Mutations in a nanobody against a GIY-YIG domain protein

The target was a GIY-YIG domain-containing protein from Euryarchaeota.

Target sequence: MRGIYTLILGLEHVIRIRVGSIGEILFPEGYYAYTGSARGPGGFKRISRHVAVMNGDNSTRRWHIDYLLPHATLRDVITTATDMDLECEAAKRIGAYCISVPRFGCTDCRCPSHLHYSSSYTEMLSACRKAHRDLLRDL

Starting nanobody, numbered sequentially along the chain: EVQLVESGGGLVQPGGSLTLSCAASGFTFSIRLMAWYRQAPGKKRELVAFITSGGNTKYMDSVKGRFTISRDNAKNSVYLQMNSLRAEDTAVYYCAAQSGDGGPGSWGQGTLVTVSS

Folding the sequences together gives this model.
């Protein structure tokens, strides 16, 4: 079974980070939504890998998000259980309300970004909750 | 100085219950992810459950439905209610807090839970 998750991350300070092949990105302080997917029981394992990267327990830098995670706090996690391939759709819906970080996490898809920004936690949480609520209703 | 102090471990029969507590100080508790890890003899430390600052919880599959993580921001405390305990739950349980600054997370010294077989 496949699931879609969105991590809501906080950055307490502006930071400039080299993100793999994208190059250097300036990340203003505020809130970031990262949308990914995981299958079956591996959903917790995928999220727990992200937590391990955040806490320095995993030093691998394989995905774009791995470069941002060590600098961020995890504020919330929103999940939708589904067998459908809806990661890009969820990201697109969040991008309707929050600023896209261009091409972040987009090596294997056509959507503009899997990482979105807002200076407002309430705006970010509402956008992510709405995106996940609407995924299965609209399809 | 960051301090995390676990308590509530002990010896319990299979099927029994324990509540672990973790008292935190030295950081802004209400905005940090809090987690419980465990380490059984001869095994790597593993993430058991976490709770975000927003109150969202996630659990490893083997404890889902039996364990409940919670937090009390007024008391700077996080808890792990463990029900229907099994021998494989025997481990040292660690409270952990996310650093948020690229450094390693903070850990308590652990509390031993033994489920007799």
């Amino acid at each position: 079974m496949r699931g879609i998750y969105t991590l809501i991350l906080g950055l307490e300070h502006v930071i400039r980070i080299r993100v793999g092949s994208i190059g250097e990105i300036l990340f203003p302080e505020g809130y970031y939504a990262y949308t990914g997917s995981a299958r079956g029981p591996g959903g917790f394992k995928r999220i727990s890998r992200h937590v391990a990267v955040m806490n320095g327990d995993n030093s691998t830098r394989r995905w774009h998000i791995d470069y941002l995670l060590p600098h961020a706090t995890l504020r919330d996690v929103i999940t939708t259980a589904t067998d459908m391939d809806l990661e890009c759709e969820a990201a697109k819906r969040i991008g309707a309300y929050c600023i896209s970080v261009p091409r972040f996490g987009c090596t294997d898809c056509r959507c503009p970004s899997h990482l979105h920004y807002s200076s407002s936690y309430t705006e970010m949480l509402s956008a992510c909750r709405k995106a996940h609520r609407d995924l299965l209703r609209d399809l | 100085e960051v301090q995390l102090v676990e308590s509530g471990g002990g010896l319990v029969q299979p099927g029994g219950s324990l509540t672990l507590s973790c008292a935190a100080s030295g950081f802004t508790f209400s905005i940090r992810l809090m987690a419980w890890y465990r380490q059984a003899p001869g095994k790597k430390r593993e993430l058991v459950a976490f709770i975000t600052s927003g109150g969202n919880t996630k659990y490893m599959d083997s404890v889902k439905g039996r364990f409940t993580i919670s937090r009390d921001n007024a008391k700077n405390s996080v808890y792990l209610q463990m029900n229907s305990l099994r021998a494989e739950d025997t481990a040292v349980y660690y409270c952990a807090a996310q650093s948020g600054d690229g450094g390693p997370g903070s850990w308590g010294q652990g509390t031993l839970v033994t489920v007799s077989s």

All structures and binding outcomes here were computed predictions, and none was measured experimentally.

The first trial, Y59F+G103L, lowered predicted affinity, so the starting nanobody remained the template, the best design so far. Binder Y59 in CDR2 had only grazed target F44, and G103 in CDR3 had grazed target M54 and N55. The variant could not be placed reliably, and the effects of the two mutations could not be separated.

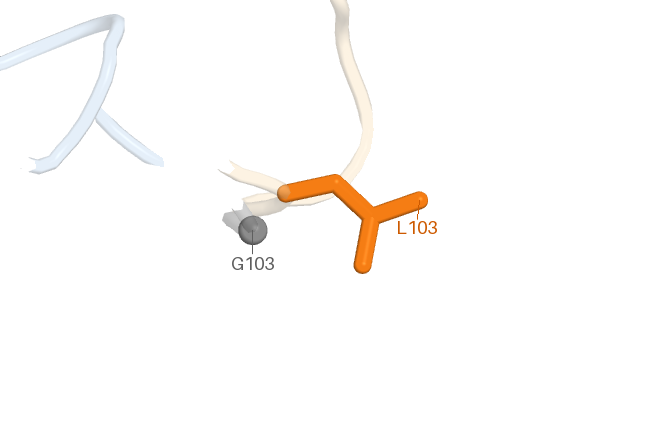
G103L, with the old side chain gray and the new one orange; target residues, blue in these close-ups, are too distant to be drawn here. Dashes in these pictures mark polar contacts in a single prediction; the discussion ignores those that don't recur across predictions.

N56S+D101N was strongly favored by the calculation and became the template. In CDR2, serine kept the asparagine's hydrogen bond to the target V77 backbone and added one to target D76. In CDR3, residue 101 lost its charge and brushed target H71 as well as P70. A short hydroxyl side chain plausibly suited the neighboring aspartate, but either mutation could have supplied the gain.

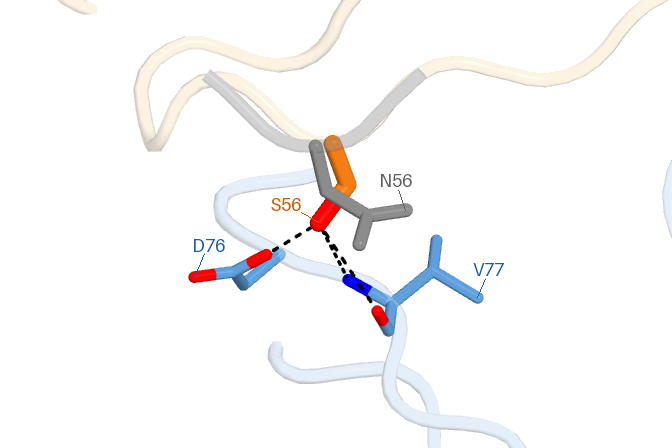
N56S with target D76 and V77.

G100A weakened the modelled interaction and was dropped. Like the glycine, this CDR3 alanine lay lightly against target P70 through T73. Elsewhere, binder Q98 gained packing on target M54, but binder R32 lost its salt bridge to target E12 and its contact with T73, suggesting that even a methyl group disturbed the neighboring loop.

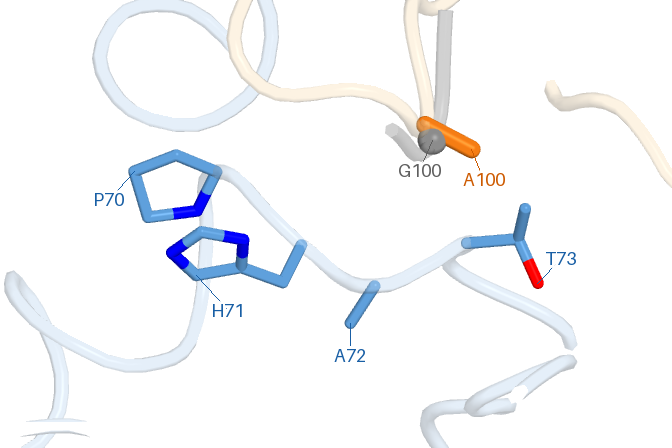
G100A with target P70, H71, A72 and T73.

Y59H was predicted to be harmful and was not kept. Histidine skimmed target F44 just as tyrosine had, and binder Q98 gained contact with target M54. Nothing in these contacts explained the decline.

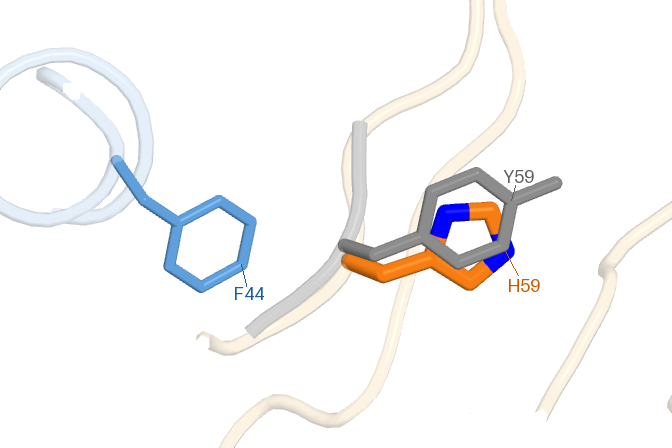
Y59H beside target F44.

With F50P, predicted affinity was far lower than the template's. The CDR2 phenylalanine had rested on I47 and V51, a hydrophobic patch on a target helix, and the variant had no dependable pose. Proline removed both the ring and a backbone NH, so it may have damaged the nanobody's local structure along with the packing.

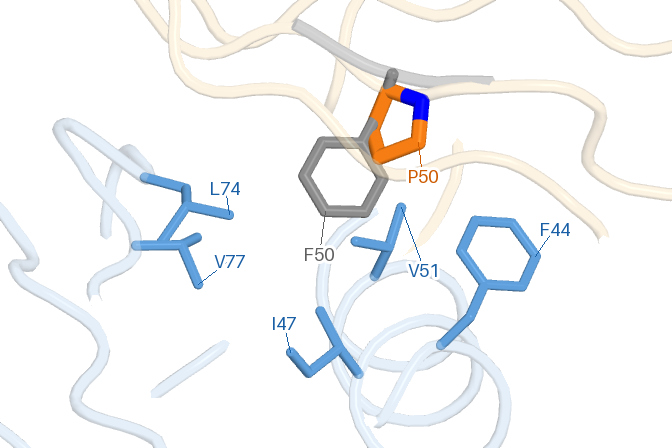
F50P laid onto the earlier design's pose, with target F44, I47, V51, L74 and V77.

The calculation disfavored R32N+T52N, and the template stood. Binder R32 in CDR1 had paired with target E12 and leaned on T73, whereas the shorter, neutral asparagine hardly reached target R75. Binder T52 had packed against target L74 and D76 and bonded to the R75 backbone; N52 stayed against D76 and hydrogen-bonded to it and to the V77 backbone. The nanobody shifted, and the new contacts apparently did not make up for the old.

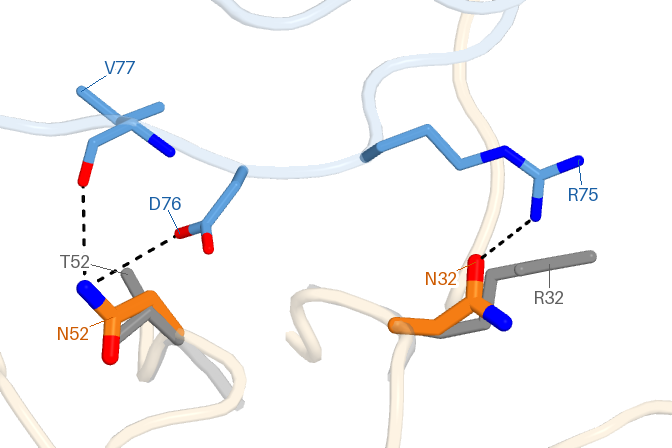
R32N+T52N with target R75, D76 and V77, the old binder laid onto the new pose.

G102F made the modelled interaction much weaker and was discarded. This CDR3 glycine had formed a main-chain hydrogen bond with target P70, and with phenylalanine no trustworthy pose emerged. Such a close backbone approach probably needed glycine's small size or conformational freedom.

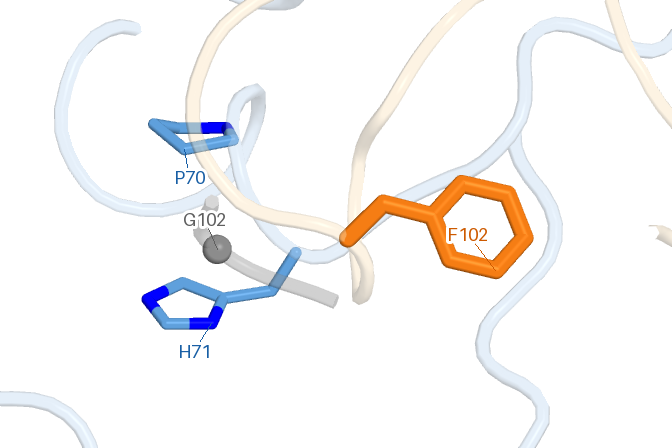
G102F laid onto the earlier design's pose, with target P70 and H71.

F50Y was predicted to be very harmful, and phenylalanine stayed. The mutation added only a hydroxyl to the ring that had covered target I47 and V51, yet the binding mode became uncertain. Burying a polar group among hydrocarbons was a likely cost. Together with the proline result, this suggested a need for a large, wholly nonpolar side chain.

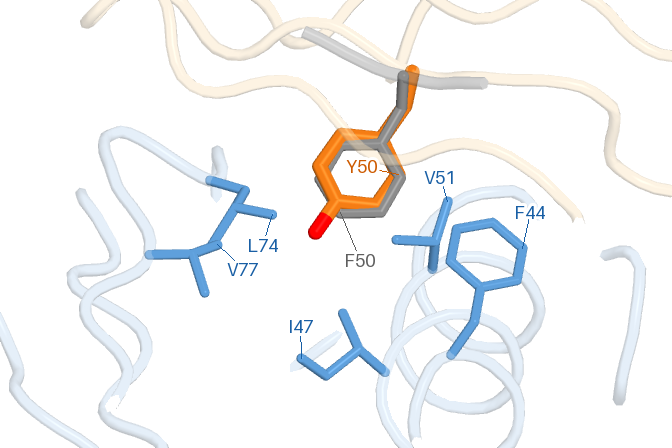
F50Y with target F44, I47, V51, L74 and V77.

G54Y lowered predicted affinity and was set aside. The CDR2 tyrosine retained glycine's main-chain hydrogen bond with target R75 and added packing against R75 and Y121. Binder R45 also gained a salt bridge to target D57, and binder K58 a hydrogen bond to target T79. However, binder S56 lost its bond to the target V77 backbone, so the ring may have gained contacts at the expense of the loop's fit along the strand.

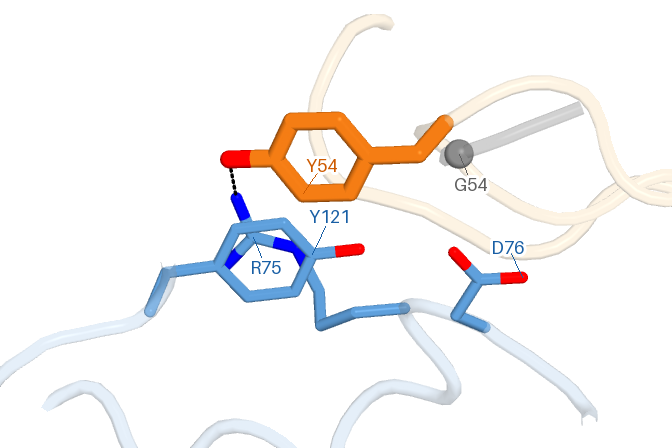
G54Y with target R75, D76 and Y121.

S53T+S56T was disfavored relative to the template. Binder S53 had made only glancing contact, whereas T53 hydrogen-bonded to the target R75 backbone, and T56 preserved serine's bonds to target D76 and V77. Meanwhile, binder I31 came away from target E12 and R75, and binder F50 from target V51. One or both added methyl groups may have unsettled this packing.

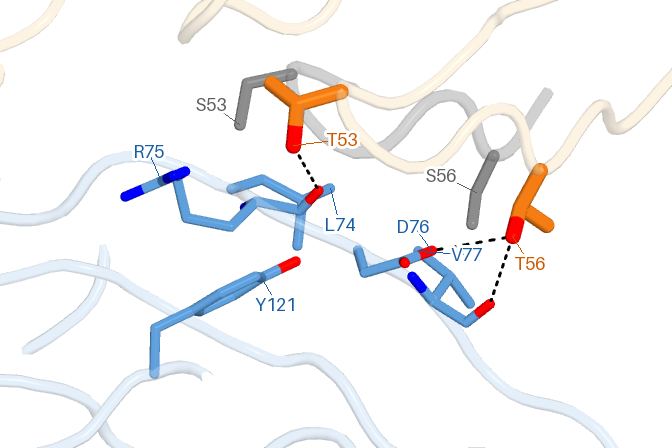
S53T+S56T with target L74, R75, D76, V77 and Y121.

Predicted affinity fell steeply with T52E+Y59I, and neither mutation was kept. Binder T52 had fitted against target L74 through D76, while Y59 had scarcely met target F44. Glutamate could have been repelled by target D76, but with two mutations and no reliable pose, that remained a guess.

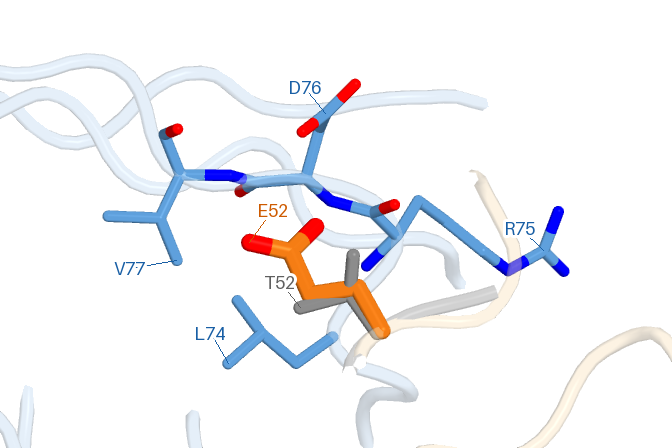
T52E laid onto the earlier design's pose, with target L74, R75, D76 and V77.

Y59F alone was predicted to be helpful and joined the template. Without its hydroxyl the ring still only grazed target F44, while binder S56 gained packing against target D76, so the benefit was probably indirect. This pointed to G103L as the liability in the first trial, although the template had changed since then.

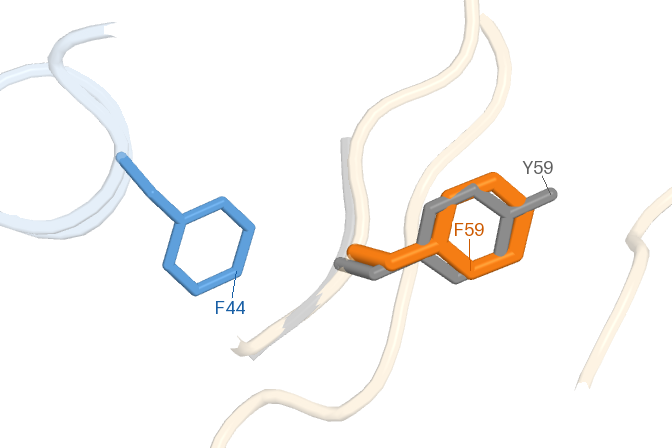
Y59F beside target F44.

F59I was strongly disfavored, so F59 remained. Isoleucine made no persistent target contact, binder L47 and M60 both lost their packing on target F44, and binder S56 lost its packing on target V77. Since phenylalanine also outranked tyrosine, which outranked histidine, a flat, nonpolar ring here may have best supported the surrounding binder residues.

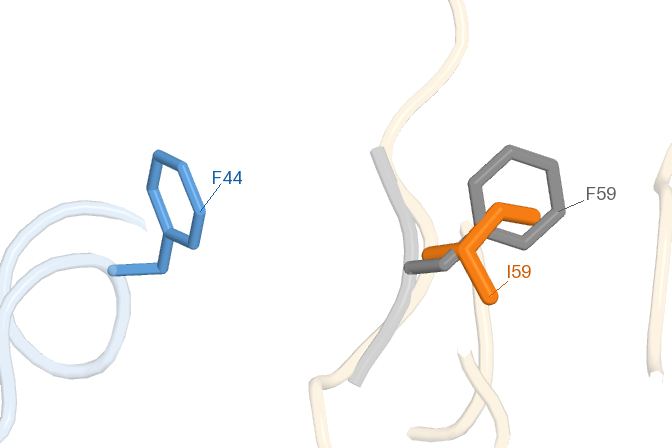
F59I beside target F44.

The modelled interaction became far weaker with S56R, which was rejected. Arginine made a salt bridge with target D76, but gave up serine's packing and backbone hydrogen bond at V77 and brought its positive charge near target R129. Binder Q98 also lost contacts with target T73 and the L74 backbone. Repulsion and a poorer fit along the strand probably outweighed the ion pair and the contacts gained elsewhere.

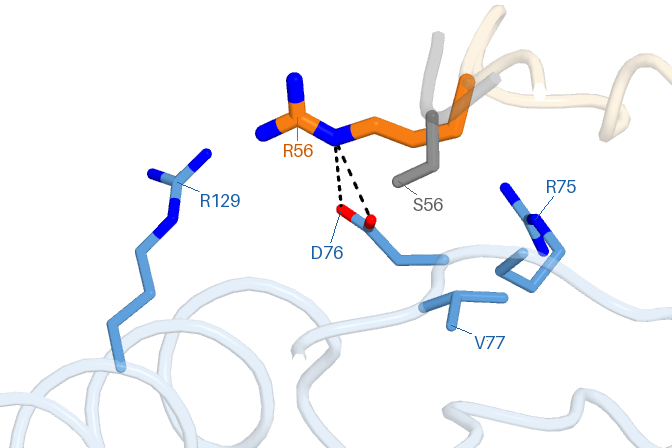
S56R with target R75, D76, V77 and R129.

K58L raised predicted affinity and was carried into the template. The CDR2 lysine had lain against target F44; leucine reached both F44 and I47, and binder F50 gained packing on target L74. A branched hydrocarbon seemed to suit this hydrophobic helix face better than a flexible, charged side chain.

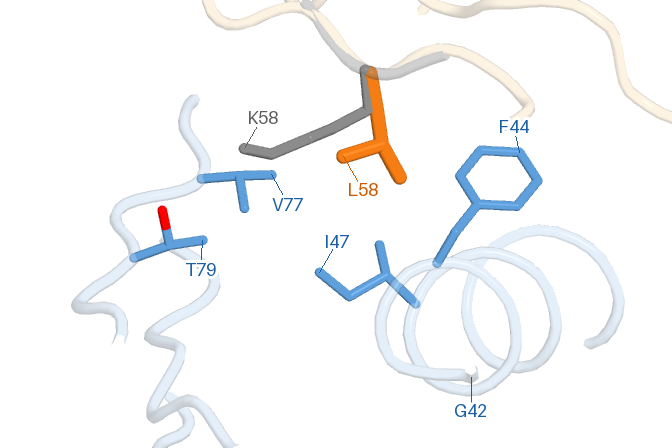
K58L with target G42, F44, I47, V77 and T79.

L33I was predicted to be very harmful, and leucine was retained. This CDR1 residue had bridged target V51 on the helix and L74 on the strand, whereas isoleucine packed only along the strand, at L74 and R75. Binder T52 gained a hydrogen bond to target D76, but both it and F50 lost their packing on target L74. Branching closer to the backbone apparently spoiled the fit of the hydrophobic cluster.

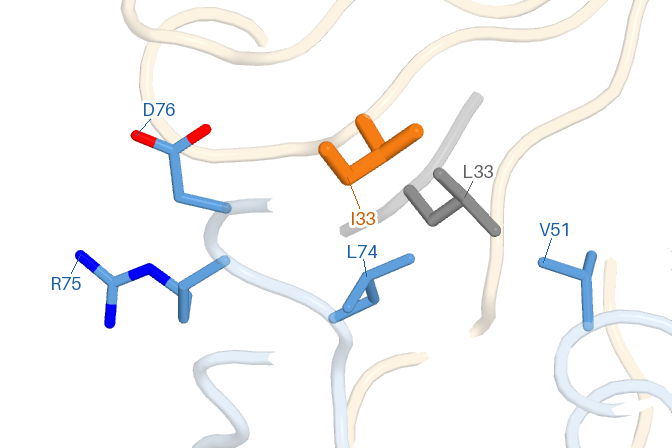
L33I with target V51, L74, R75 and D76.

G100R gave much lower predicted affinity and left the template unchanged. Arginine traded glycine's light contacts along target P70 through T73 for a faint one with E12, without forming a salt bridge, and binder I31 lost its packing on that glutamate. As with alanine, a side chain here seemed to disturb CDR1's hold on target E12.

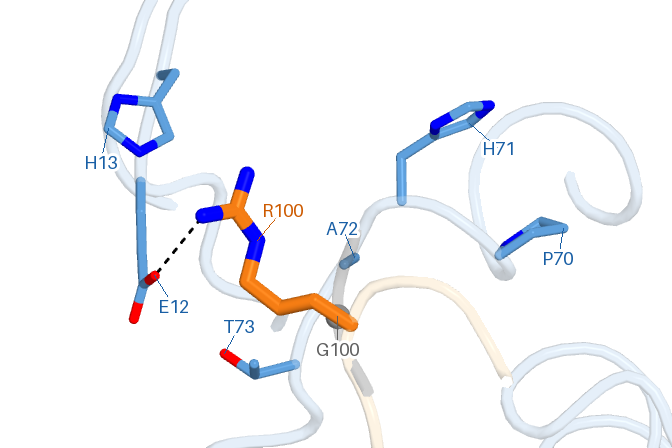
G100R with target E12, H13, P70, H71, A72 and T73.

The best design overall carried N56S+K58L+Y59F+D101N. The calculation favored it far above the start, and its interface was predicted with confidence.

Final sequence: EVQLVESGGGLVQPGGSLTLSCAASGFTFSIRLMAWYRQAPGKKRELVAFITSGGSTLFMDSVKGRFTISRDNAKNSVYLQMNSLRAEDTAVYYCAAQSGNGGPGSWGQGTLVTVSS

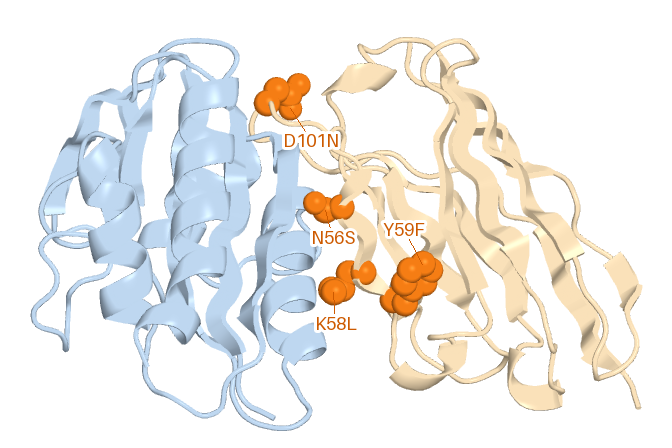
The whole final complex, with the target pale blue, the binder pale orange and the side chains that differ from the start as orange spheres.

Taken together, the predictions favored a binder that covered target F44, I47, V51, L74 and V77 with well-fitted nonpolar side chains. Binder L33, F50 and L58 did this, with framework L47 and M60 also against target F44, and F59 probably supporting them indirectly. Shape mattered as well as hydrophobicity: isoleucine at 33 or 59, and tyrosine or proline at 50, were all strongly disfavored.

Along the target strand from T73 to V77, the predictions favored small CDR2 residues that hydrogen-bonded to its backbone, namely T52, G54 and S56. Binder Q98 bonded to the target backbone at A72 and L74, although it was never varied. Nearby, the best design kept the positive R32 paired with target E12, and glycine was preferred at binder 100 and 102, and probably 103. The changes to avoid were added bulk at those glycines or at 54, a long positive side chain at 56, and polar groups in the hydrophobic patch. Extra contacts did not raise predicted affinity in variants such as G54Y and S56R, which gave up the hydrogen bond to the target V77 backbone.